User: The target is a bacterial DUF3788 domain-containing protein.

Target sequence: MNWNELFSVNQQPTYEEIKEFIGQGEPFWSELLSYIDFRYQVQPKMSYSKCSAQPGWNVKYQKSGKSLCTLYPMEGYFIALIVVGAKEEEEVEMALGTFTPYVQNLYRKTSCSCGGRWLMIEARDKSVLDDIKNLIAIRVKPKK

Starting minibinder: EPQLTEDMLKDVRDFLKLYADAMDVDWRDVTPEGIREVLEFFFRVPGMPPYSEADFELFKRYIQ

In silico complex, binder last:
């Protein structure tokens, strides 16, 4: 069952329903949301996309007008969209060897187009989740 | 005869804001060339004709 078929534009899911759909990926989802809440003190916003590569309800985090990430619930995991734009490129490339092989390969395969690299990161384990946190931190420095 | 629907306008605007973020500019300050780049990217979906000037003018009005 596709995510956008379960929850149409008129049927916004609760966060509990998202966790149920994500299933075994829920610990990584919950850890990320707690991390952003603790370190950035921003509230997420749910949004519905109909005409996109990832249709359905998504969860957006922003701070001071900059995107931290967009989260797409998937069955068993979630996708974190993190943009690497002009201001982040040098720092990300300098740190690239410290990321997981998965994120390194994804970065190298993702061409720079339409202003930046649009990393669709599949969050399936703790090491990739740590990469997601580090990429967000390059975009916006967290609170101490 | 624009192809853009209300749902598409919302999705393109959401992408415009991410584009502006990536370019480190305010989305309200994105140039006409930037707007065309966003539309060109959005219309890359297989089976979709390229955006028209009608789409460009409609989108510009939508985001004002």
């Amino acid at each position: 069952m596709n995510w956008n078929e379960l929850f149409s534009v008129n049927q916004q899911p609760t966060y509990e329903e998202i966790k149920e759909f994500i299933g075994q990926g829920e610990p990584f989802w919950s850890e990320l949301l707690s991390y952003i809440d603790f370190r950035y003190q921003v509230q997420p916003k749910m949004s519905y996309s109909k005409c996109s590569a990832q249709p359905g309800w998504n969860v957006k985090y922003q701070k001071s007008g900059k995107s931290l990430c967009t989260l797409y619930p998937m069955e068993g995991y979630f996708i974190a969209l993190i943009v690497v734009g002009a201001k982040e490129e040098e720092e990300v490339e300098m740190a690239l060897g410290t990321f997981t092989p998965y994120v390194q390969n994804l970065y190298r395969k993702t061409s720079c187009s339409c202003g930046g690299r649009w990393l669709m990161i599949e969050a399936r384990d703790k090491s990739v989740l740590d990469d997601i946190k580090n990429l967000i931190a390059i975009r916006v420095k967290p609170k101490k | 005869e624009p192809q853009l629907t209300e749902d598409m306008l919302k999705d393109v605007r959401d992408f415009l804001k991410l584009y502006a973020d990536a370019m480190d500019v305010d989305w309200r300050d994105v140039t006409p060339e930037g707007i065309r780049e966003v539309l060109e990217f959005f219309f890359r979906v297989p089976g979709m004709p390229p955006y028209s000037e009608a789409d460009f003018e409609l989108f510009k009005r939508y985001i004002q």

All structures and outcomes discussed here are computed predictions, and none is an experimental measurement.

What does Met8→Leu + Pro32→Asp + Pro46→Ala do to the binder?

Reply: It is expected to hurt. Binder Met8 rests against target Cys51, whereas Leu8 finds no steady partner. Ala46 gains a backbone hydrogen bond to target Ser52, and position 32 stays off the interface. Binder Asp11 and Phe42 also lose their packing on Cys51, and Ala22 leaves target Trp118, so looser packing may be the cost. The starting design remains the template, the best design so far on which each variant is built.

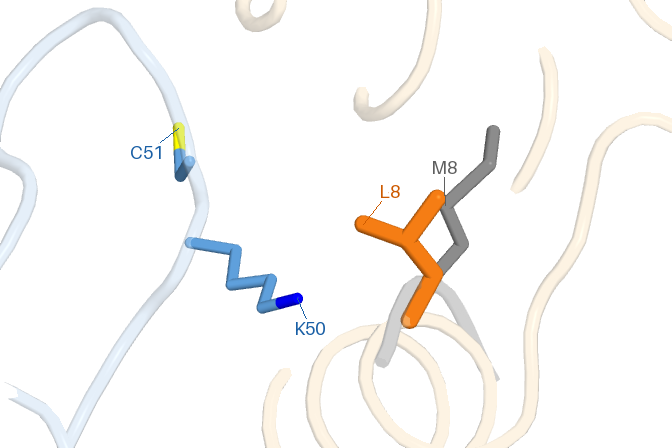
Met8→Leu beside target Lys50 and Cys51, with the old side chain gray, the new one orange and target residues blue. Here and below, any dashes link polar atoms that lie close in one sampled model; some don't hold up in repeat predictions, and the text doesn't count them.

User: What about Met8→Leu + Val45→Thr + Pro46→Ala?

Reply: Predicted affinity is lower than the template's. Here Leu8 keeps the contact with target Cys51, Ala46 grazes that residue, and position 45 still has no steady partner. Binder Asp11 again loses its packing on Cys51, but such small shifts do not clearly explain the decline.

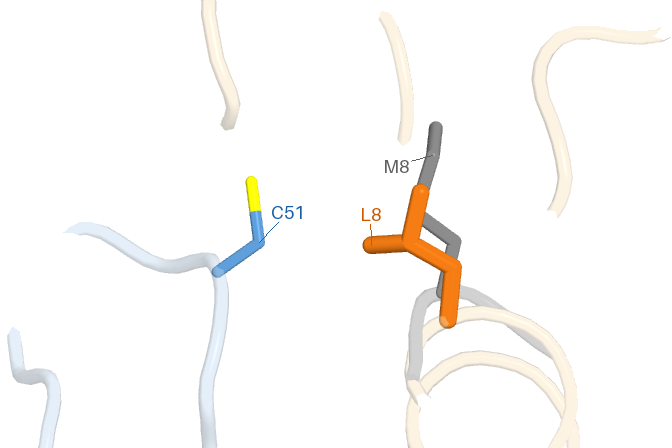
Met8→Leu next to target Cys51.

User: And Lys10→Arg + Asp24→Ile + Glu37→Ser?

Reply: This is expected to be a much weaker binder. In the template, Lys10 hydrogen-bonds to the backbone of target Tyr48, loop residue Asp24 lies against target Lys87, and Glu37 meets target Cys114. The variant cannot be placed reliably. Removing acidic groups may suit this lysine-rich site poorly.

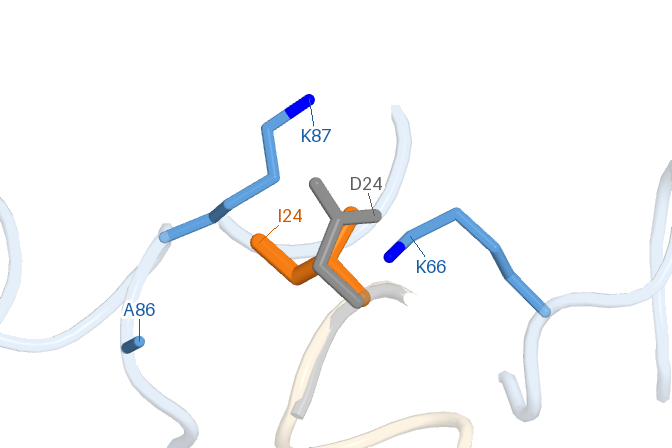
Asp24→Ile laid onto the template's pose, near target Lys66, Ala86 and Lys87.

User: How does Asp7→Asn + Asp11→Thr + Glu37→Met fare?

Reply: Predicted affinity is far lower, and the bound arrangement is uncertain. On the binder's first helix, Asp7 forms a salt bridge with target Lys50, while Asp11 hydrogen-bonds to the backbone of target Lys50 and Cys51. Asparagine lacks the charge for the bridge, and threonine probably cannot reproduce those bonds. Replacing Glu37 beside target Cys114 may also contribute.

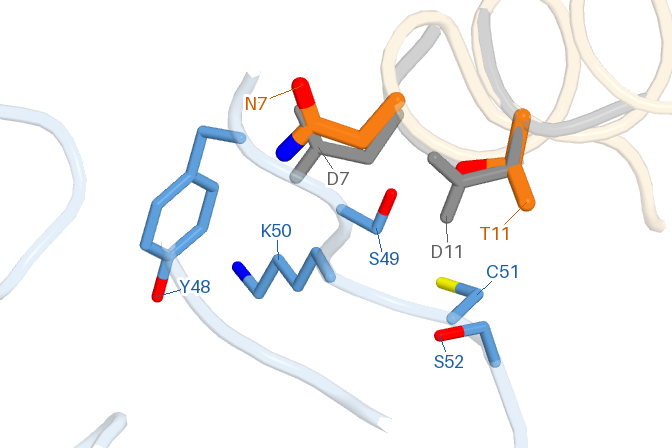
Asp7→Asn + Asp11→Thr laid onto the template's pose, along target Tyr48 to Ser52.

User: What happens with Asp7→Glu + Asp11→Phe + Asp21→Val?

Reply: It is expected to hurt badly. Template Asp21 forms salt bridges with target Lys66 and Arg139 and a hydrogen bond to the backbone of target Ser67. A valine side chain can do none of this, nor can phenylalanine replace Asp11's hydrogen bonds. Although Glu7 keeps its charge, no dependable pose emerges.

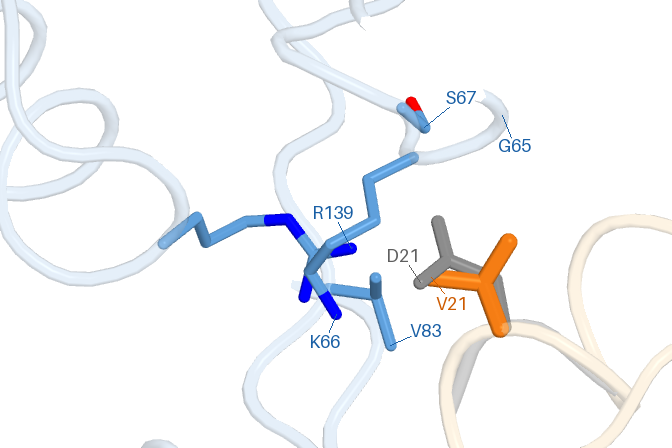
Asp21→Val laid onto the template's pose, near target Lys66, Ser67 and Arg139.

User: What about Ala22→Val + Asp24→Gln + Phe41→Lys?

Reply: This is expected to be a weaker binder. Template Ala22 nestles against target Gly115 and Trp118, its backbone bonded to that of target Ala86. Val22 keeps Gly115 and reaches target Val83 but loses Trp118 and the bond, while binder Tyr19 and Met23 leave Gly115. The branched side chain may prevent a close approach. Gln24 still meets target Lys87, and Lys41 keeps target Cys114 while adding Trp118 and a hydrogen bond to target Ser113, apparently without compensating.

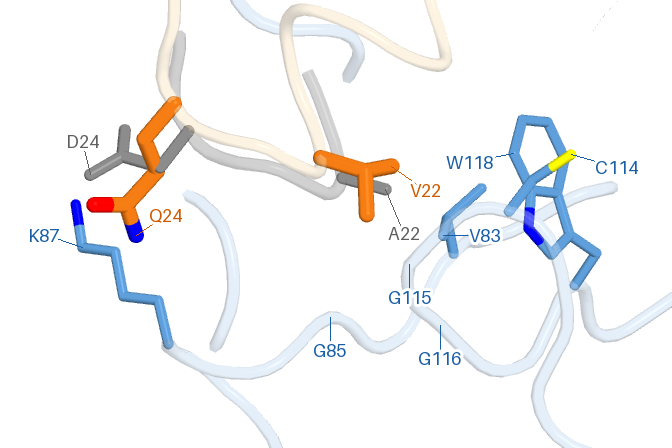
Ala22→Val + Asp24→Gln near target Val83, Lys87, Gly115 and Trp118.

User: And Met23→Ile + Asp24→Phe + Glu37→Leu?

Reply: Predicted affinity is much lower. The original residues touch target Gly115, Lys87 and Cys114, respectively, and their replacements have no trustworthy placement. Trading acids for hydrophobic groups plausibly weakens attraction to this positively charged surface.

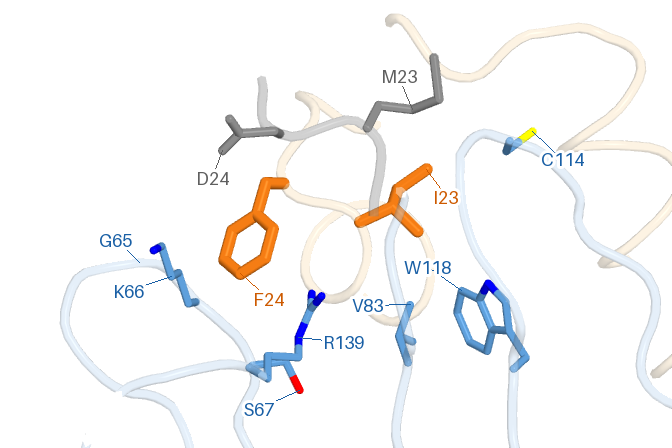
Met23→Ile + Asp24→Phe with target Lys66, Cys114, Trp118 and Arg139.

User: What does Asp11→Met + Ala22→Lys + Phe42→Leu do?

Reply: It is expected to hurt greatly, leaving the complex ill defined. Methionine removes Asp11's hydrogen-bonding carboxylate, lysine puts a long cation where Ala22 fits closely, and leucine replaces the ring lying on target Cys51. Any of these could be responsible.

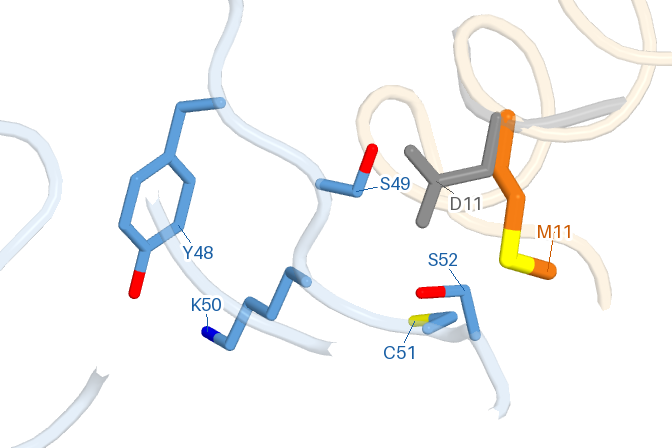
Asp11→Met laid onto the template's pose, beside target Ser49, Lys50 and Cys51.

User: How about Met8→Val + Asp11→Trp + Glu37→Tyr?

Reply: A far weaker binder is expected, with no reliable pose. Valine has less reach than Met8 toward target Cys51, and tyrosine replaces the acid beside target Cys114. Bulky tryptophan seems a poor match for the target loop whose backbone binder Asp11 engages.

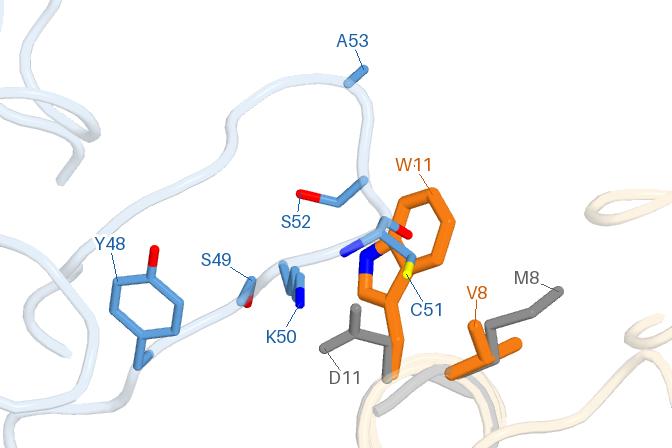
Met8→Val + Asp11→Trp laid onto the template's pose, along target Tyr48 to Ala53.

User: And Asp21→Phe + Ala22→Asn + Phe41→Ile?

Reply: Predicted affinity is far lower. The variant gives up the charge paired with target Lys66 and Arg139, enlarges the snugly placed Ala22, and removes the ring touching target Cys114. Its placement is too uncertain to tell which matters most.

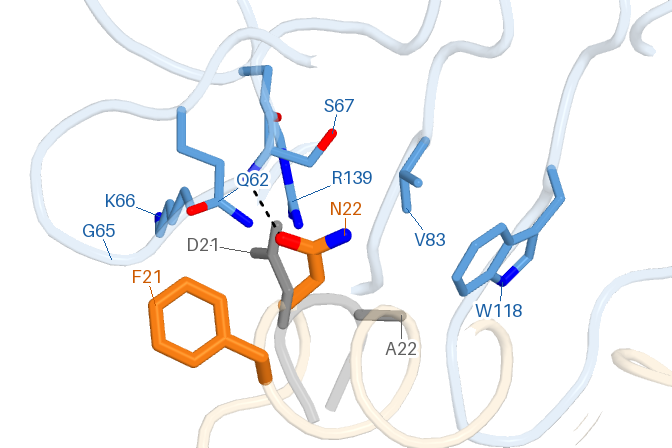
Asp21→Phe + Ala22→Asn with target Lys66, Ser67, Trp118 and Arg139.

User: What about Leu18→Met + Glu37→Pro + Phe42→Leu?

Reply: These substitutions are expected to hurt severely. In the template, the original residues lie against target Trp118, Cys114 and Cys51, respectively, but the variant has no convincing bound arrangement. Proline lacks a backbone amide hydrogen and may distort the binder's second helix, although its effect is not isolated.

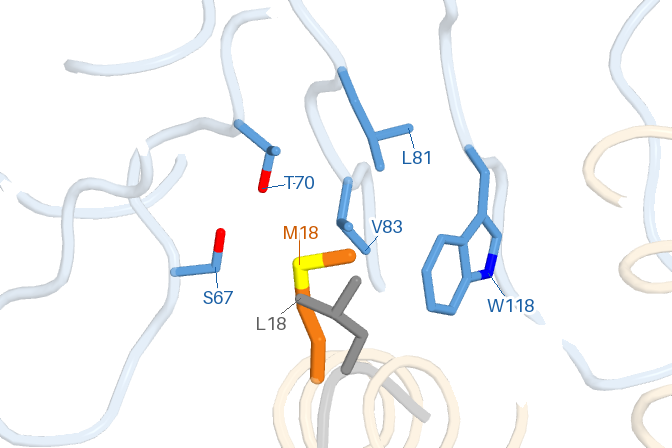
Leu18→Met with target Leu81, Val83 and Trp118.

User: How does Asp11→Glu + Phe15→Met + Val45→Met compare?

Reply: Predicted affinity is about the same, so the template stays. Glu11 preserves the hydrogen bonds to the backbone of target Lys50 and Cys51, suggesting that the carboxylate matters more than side-chain length. Met15 loses Phe15's contacts with target Cys114 and Trp118, and binder Met8 leaves Cys51. Meanwhile Met45 newly reaches target Cys51 and Ser52, and binder Met48 also meets Cys51. The gains and losses may cancel.

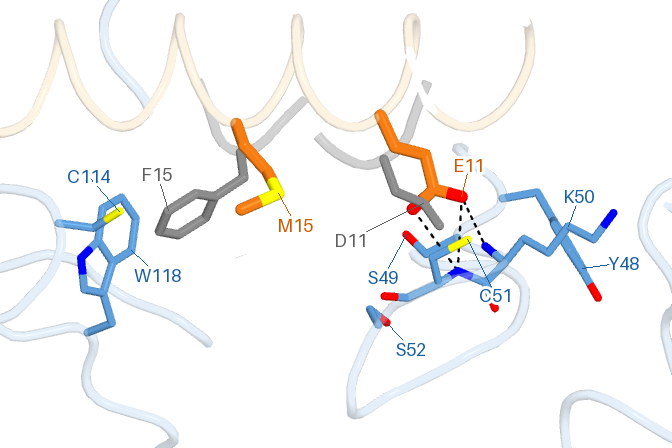
Asp11→Glu + Phe15→Met near target Lys50, Cys51, Cys114 and Trp118.

User: And Asp11→Met + Met23→Ala + Asp24→Asn?

Reply: This is expected to be a much weaker binder, and it cannot be positioned with confidence. Losing the carboxylate at binder position 11 is again a plausible cause. Shortening the residue beside target Gly115 and neutralizing the one beside target Lys87 could add to it.

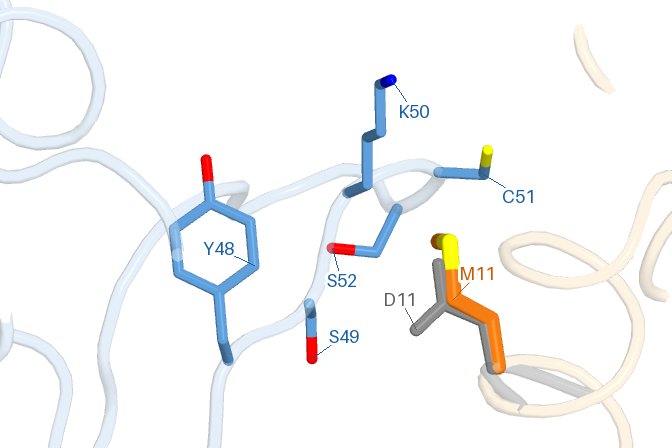
Asp11→Met laid onto the template's pose, along target Tyr48 to Ser52.

User: What happens with Met23→Lys + Val45→Thr + Pro46→Ala?

Reply: It is expected to help, and this variant becomes the template. Lys23 touches target Gly115 as methionine does, while positions 45 and 46 have no steady partners before or after. Binder Phe41 gains target Ser113 and Trp118. Packing is lost between binder Asp11, Phe15 and Asp21 and target Cys51, Cys114 and Lys66, respectively, though the aspartates keep their polar bonds.

The same substitutions at 45 and 46 are expected to hurt when paired with Met8→Leu, so the difference lies in gaining Lys23, keeping Met8, or both. Better seating of Phe41 may contribute.

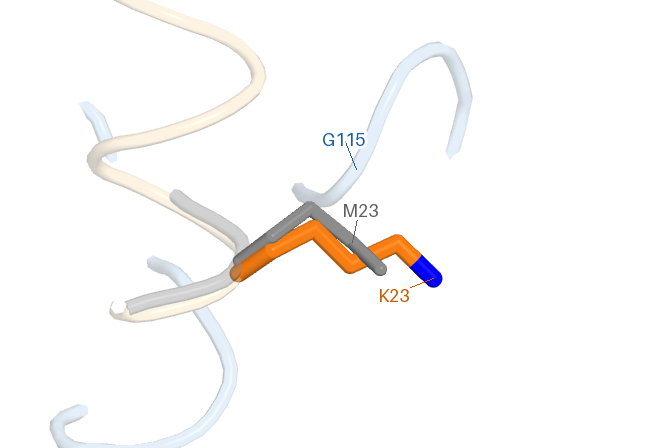
Met23→Lys beside target Gly115.

User: What about Lys17→Leu + Val25→Glu + Asp26→Pro?

Reply: Predicted affinity is higher, and these substitutions also enter the template. None of the positions steadily touches the target before or after, so contacts do not explain the gain. Leucine might stabilize the binder's first helix, or proline might stiffen the following loop.

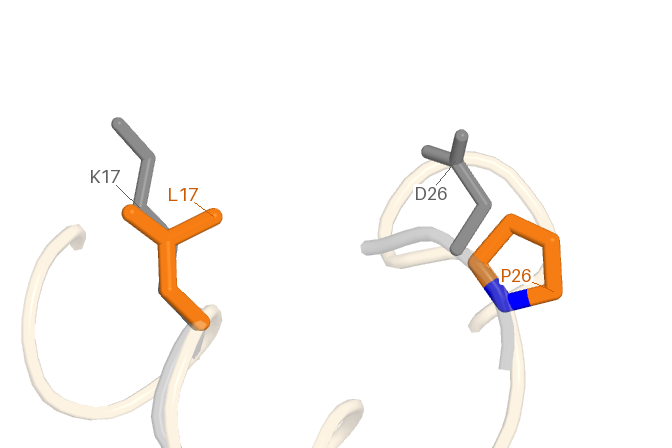
Lys17→Leu + Asp26→Pro, with no target residue close enough to draw.

User: And Glu6→Pro + Met8→Leu + Arg13→Phe?

Reply: Predicted affinity is essentially unchanged, and the template is kept. Leu8 only brushes target Lys50 instead of resting on Cys51 as Met8 does, while binder Asp21 regains packing against target Lys66. Positions 6 and 13 remain off the interface. Leucine at position 8 thus appears tolerable in this setting.

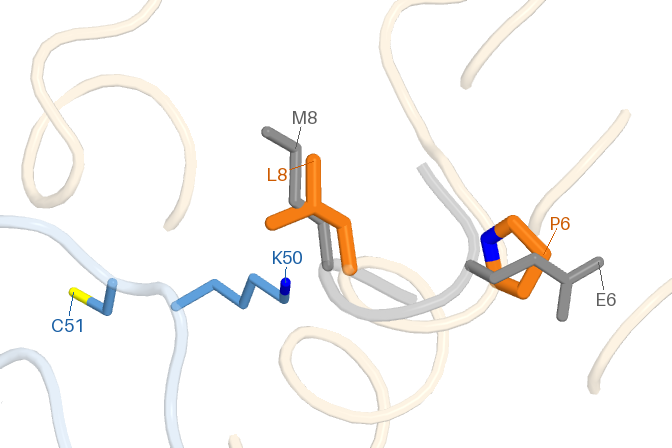
Glu6→Pro + Met8→Leu with target Lys50 and Cys51.

User: What does Phe15→Glu + Phe41→Leu + Arg44→Asn do?

Reply: It is expected to hurt greatly. Glu15 still touches target Trp118, but sets a charge where an aromatic ring was, which is probably costly. Leu41 keeps target Cys114 and Trp118 but loses Ser113, and Asn44 loses Arg44's glancing contact with that serine. Contacts can persist even when their chemistry becomes less suitable.

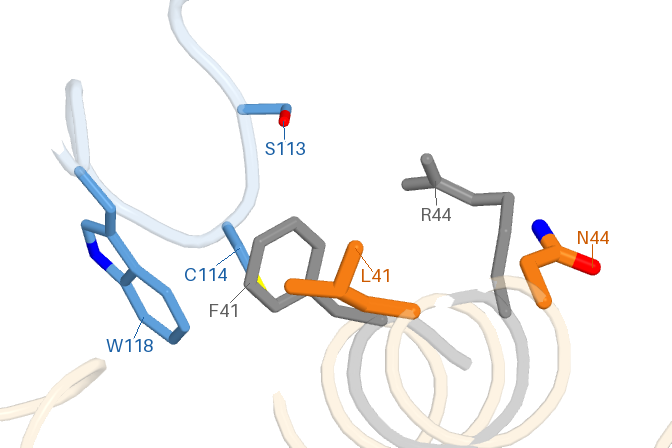
Phe41→Leu + Arg44→Asn near target Ser113, Cys114 and Trp118.

User: How about Asp11→Pro + Asp21→Leu + Ala46→Gly?

Reply: Predicted affinity is far lower, with no credible pose. The variant removes both the carboxylate that engages the backbone of target Lys50 and Cys51 and the one paired with target Lys66 and Arg139. Proline and glycine may also destabilize the helices, with glycine replacing an alanine that only skims target Cys51 and Ser52.

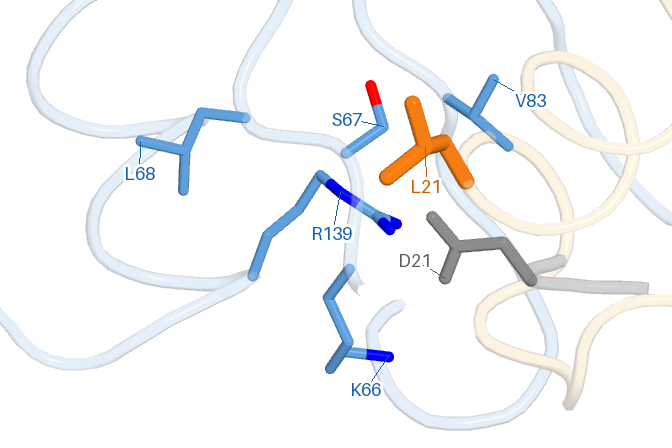
Asp21→Leu laid onto the template's pose, near target Lys66, Ser67 and Arg139.

User: Which design is best overall?

Reply: It is the template carrying Lys17→Leu + Met23→Lys + Val25→Glu + Asp26→Pro + Val45→Thr + Pro46→Ala. It is expected to be a much stronger binder than the start, and its interface is modelled with confidence.

Final sequence: EPQLTEDMLKDVRDFLLLYADAKDEPWRDVTPEGIREVLEFFFRTAGMPPYSEADFELFKRYIQ

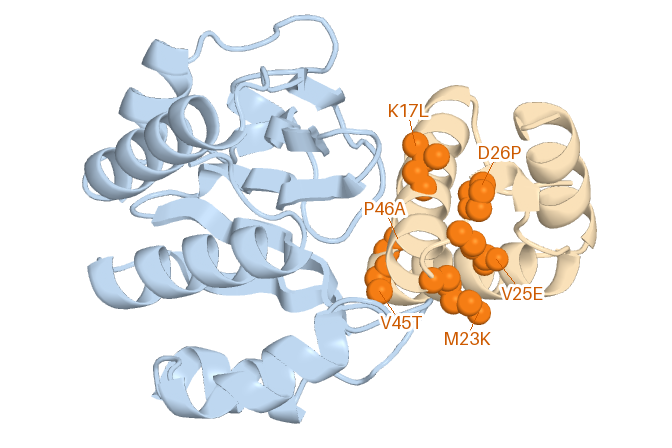
The final complex, with the target pale blue, the binder pale orange and side chains that differ from the start as orange spheres.

User: What does this target want from a binder?

Reply: The predictions favor acidic anchors flanking a hydrophobic center. On one side, binder Asp7 pairs with target Lys50, and aspartate or glutamate at position 11 hydrogen-bonds to the backbone of target Lys50 and Cys51. On the other, binder Asp21 engages target Lys66, Ser67 and Arg139, while Asp24 lies against target Lys87.

Between them, binder Phe15, Leu18 and Phe41 cover target Trp118; Tyr19, Val38 and Phe41 meet target Cys114; and Met8 and Phe42 rest on target Cys51. A small residue seems preferable at binder position 22, whose backbone bonds to target Ala86, while neighboring position 23 accepts lysine against target Gly115.

Because the substitutions come in groups, individual roles remain inferences. The predictions disfavor variants that remove the acids at binder positions 11, 21, 24 or 37, although Glu37 has no steady contact in the final complex. They also disfavor those that enlarge Ala22, put a charge at position 15, or replace Phe41 or Phe42. They favor keeping the anchors and aromatic center intact while adjusting positions at the edge of the interface and beyond it.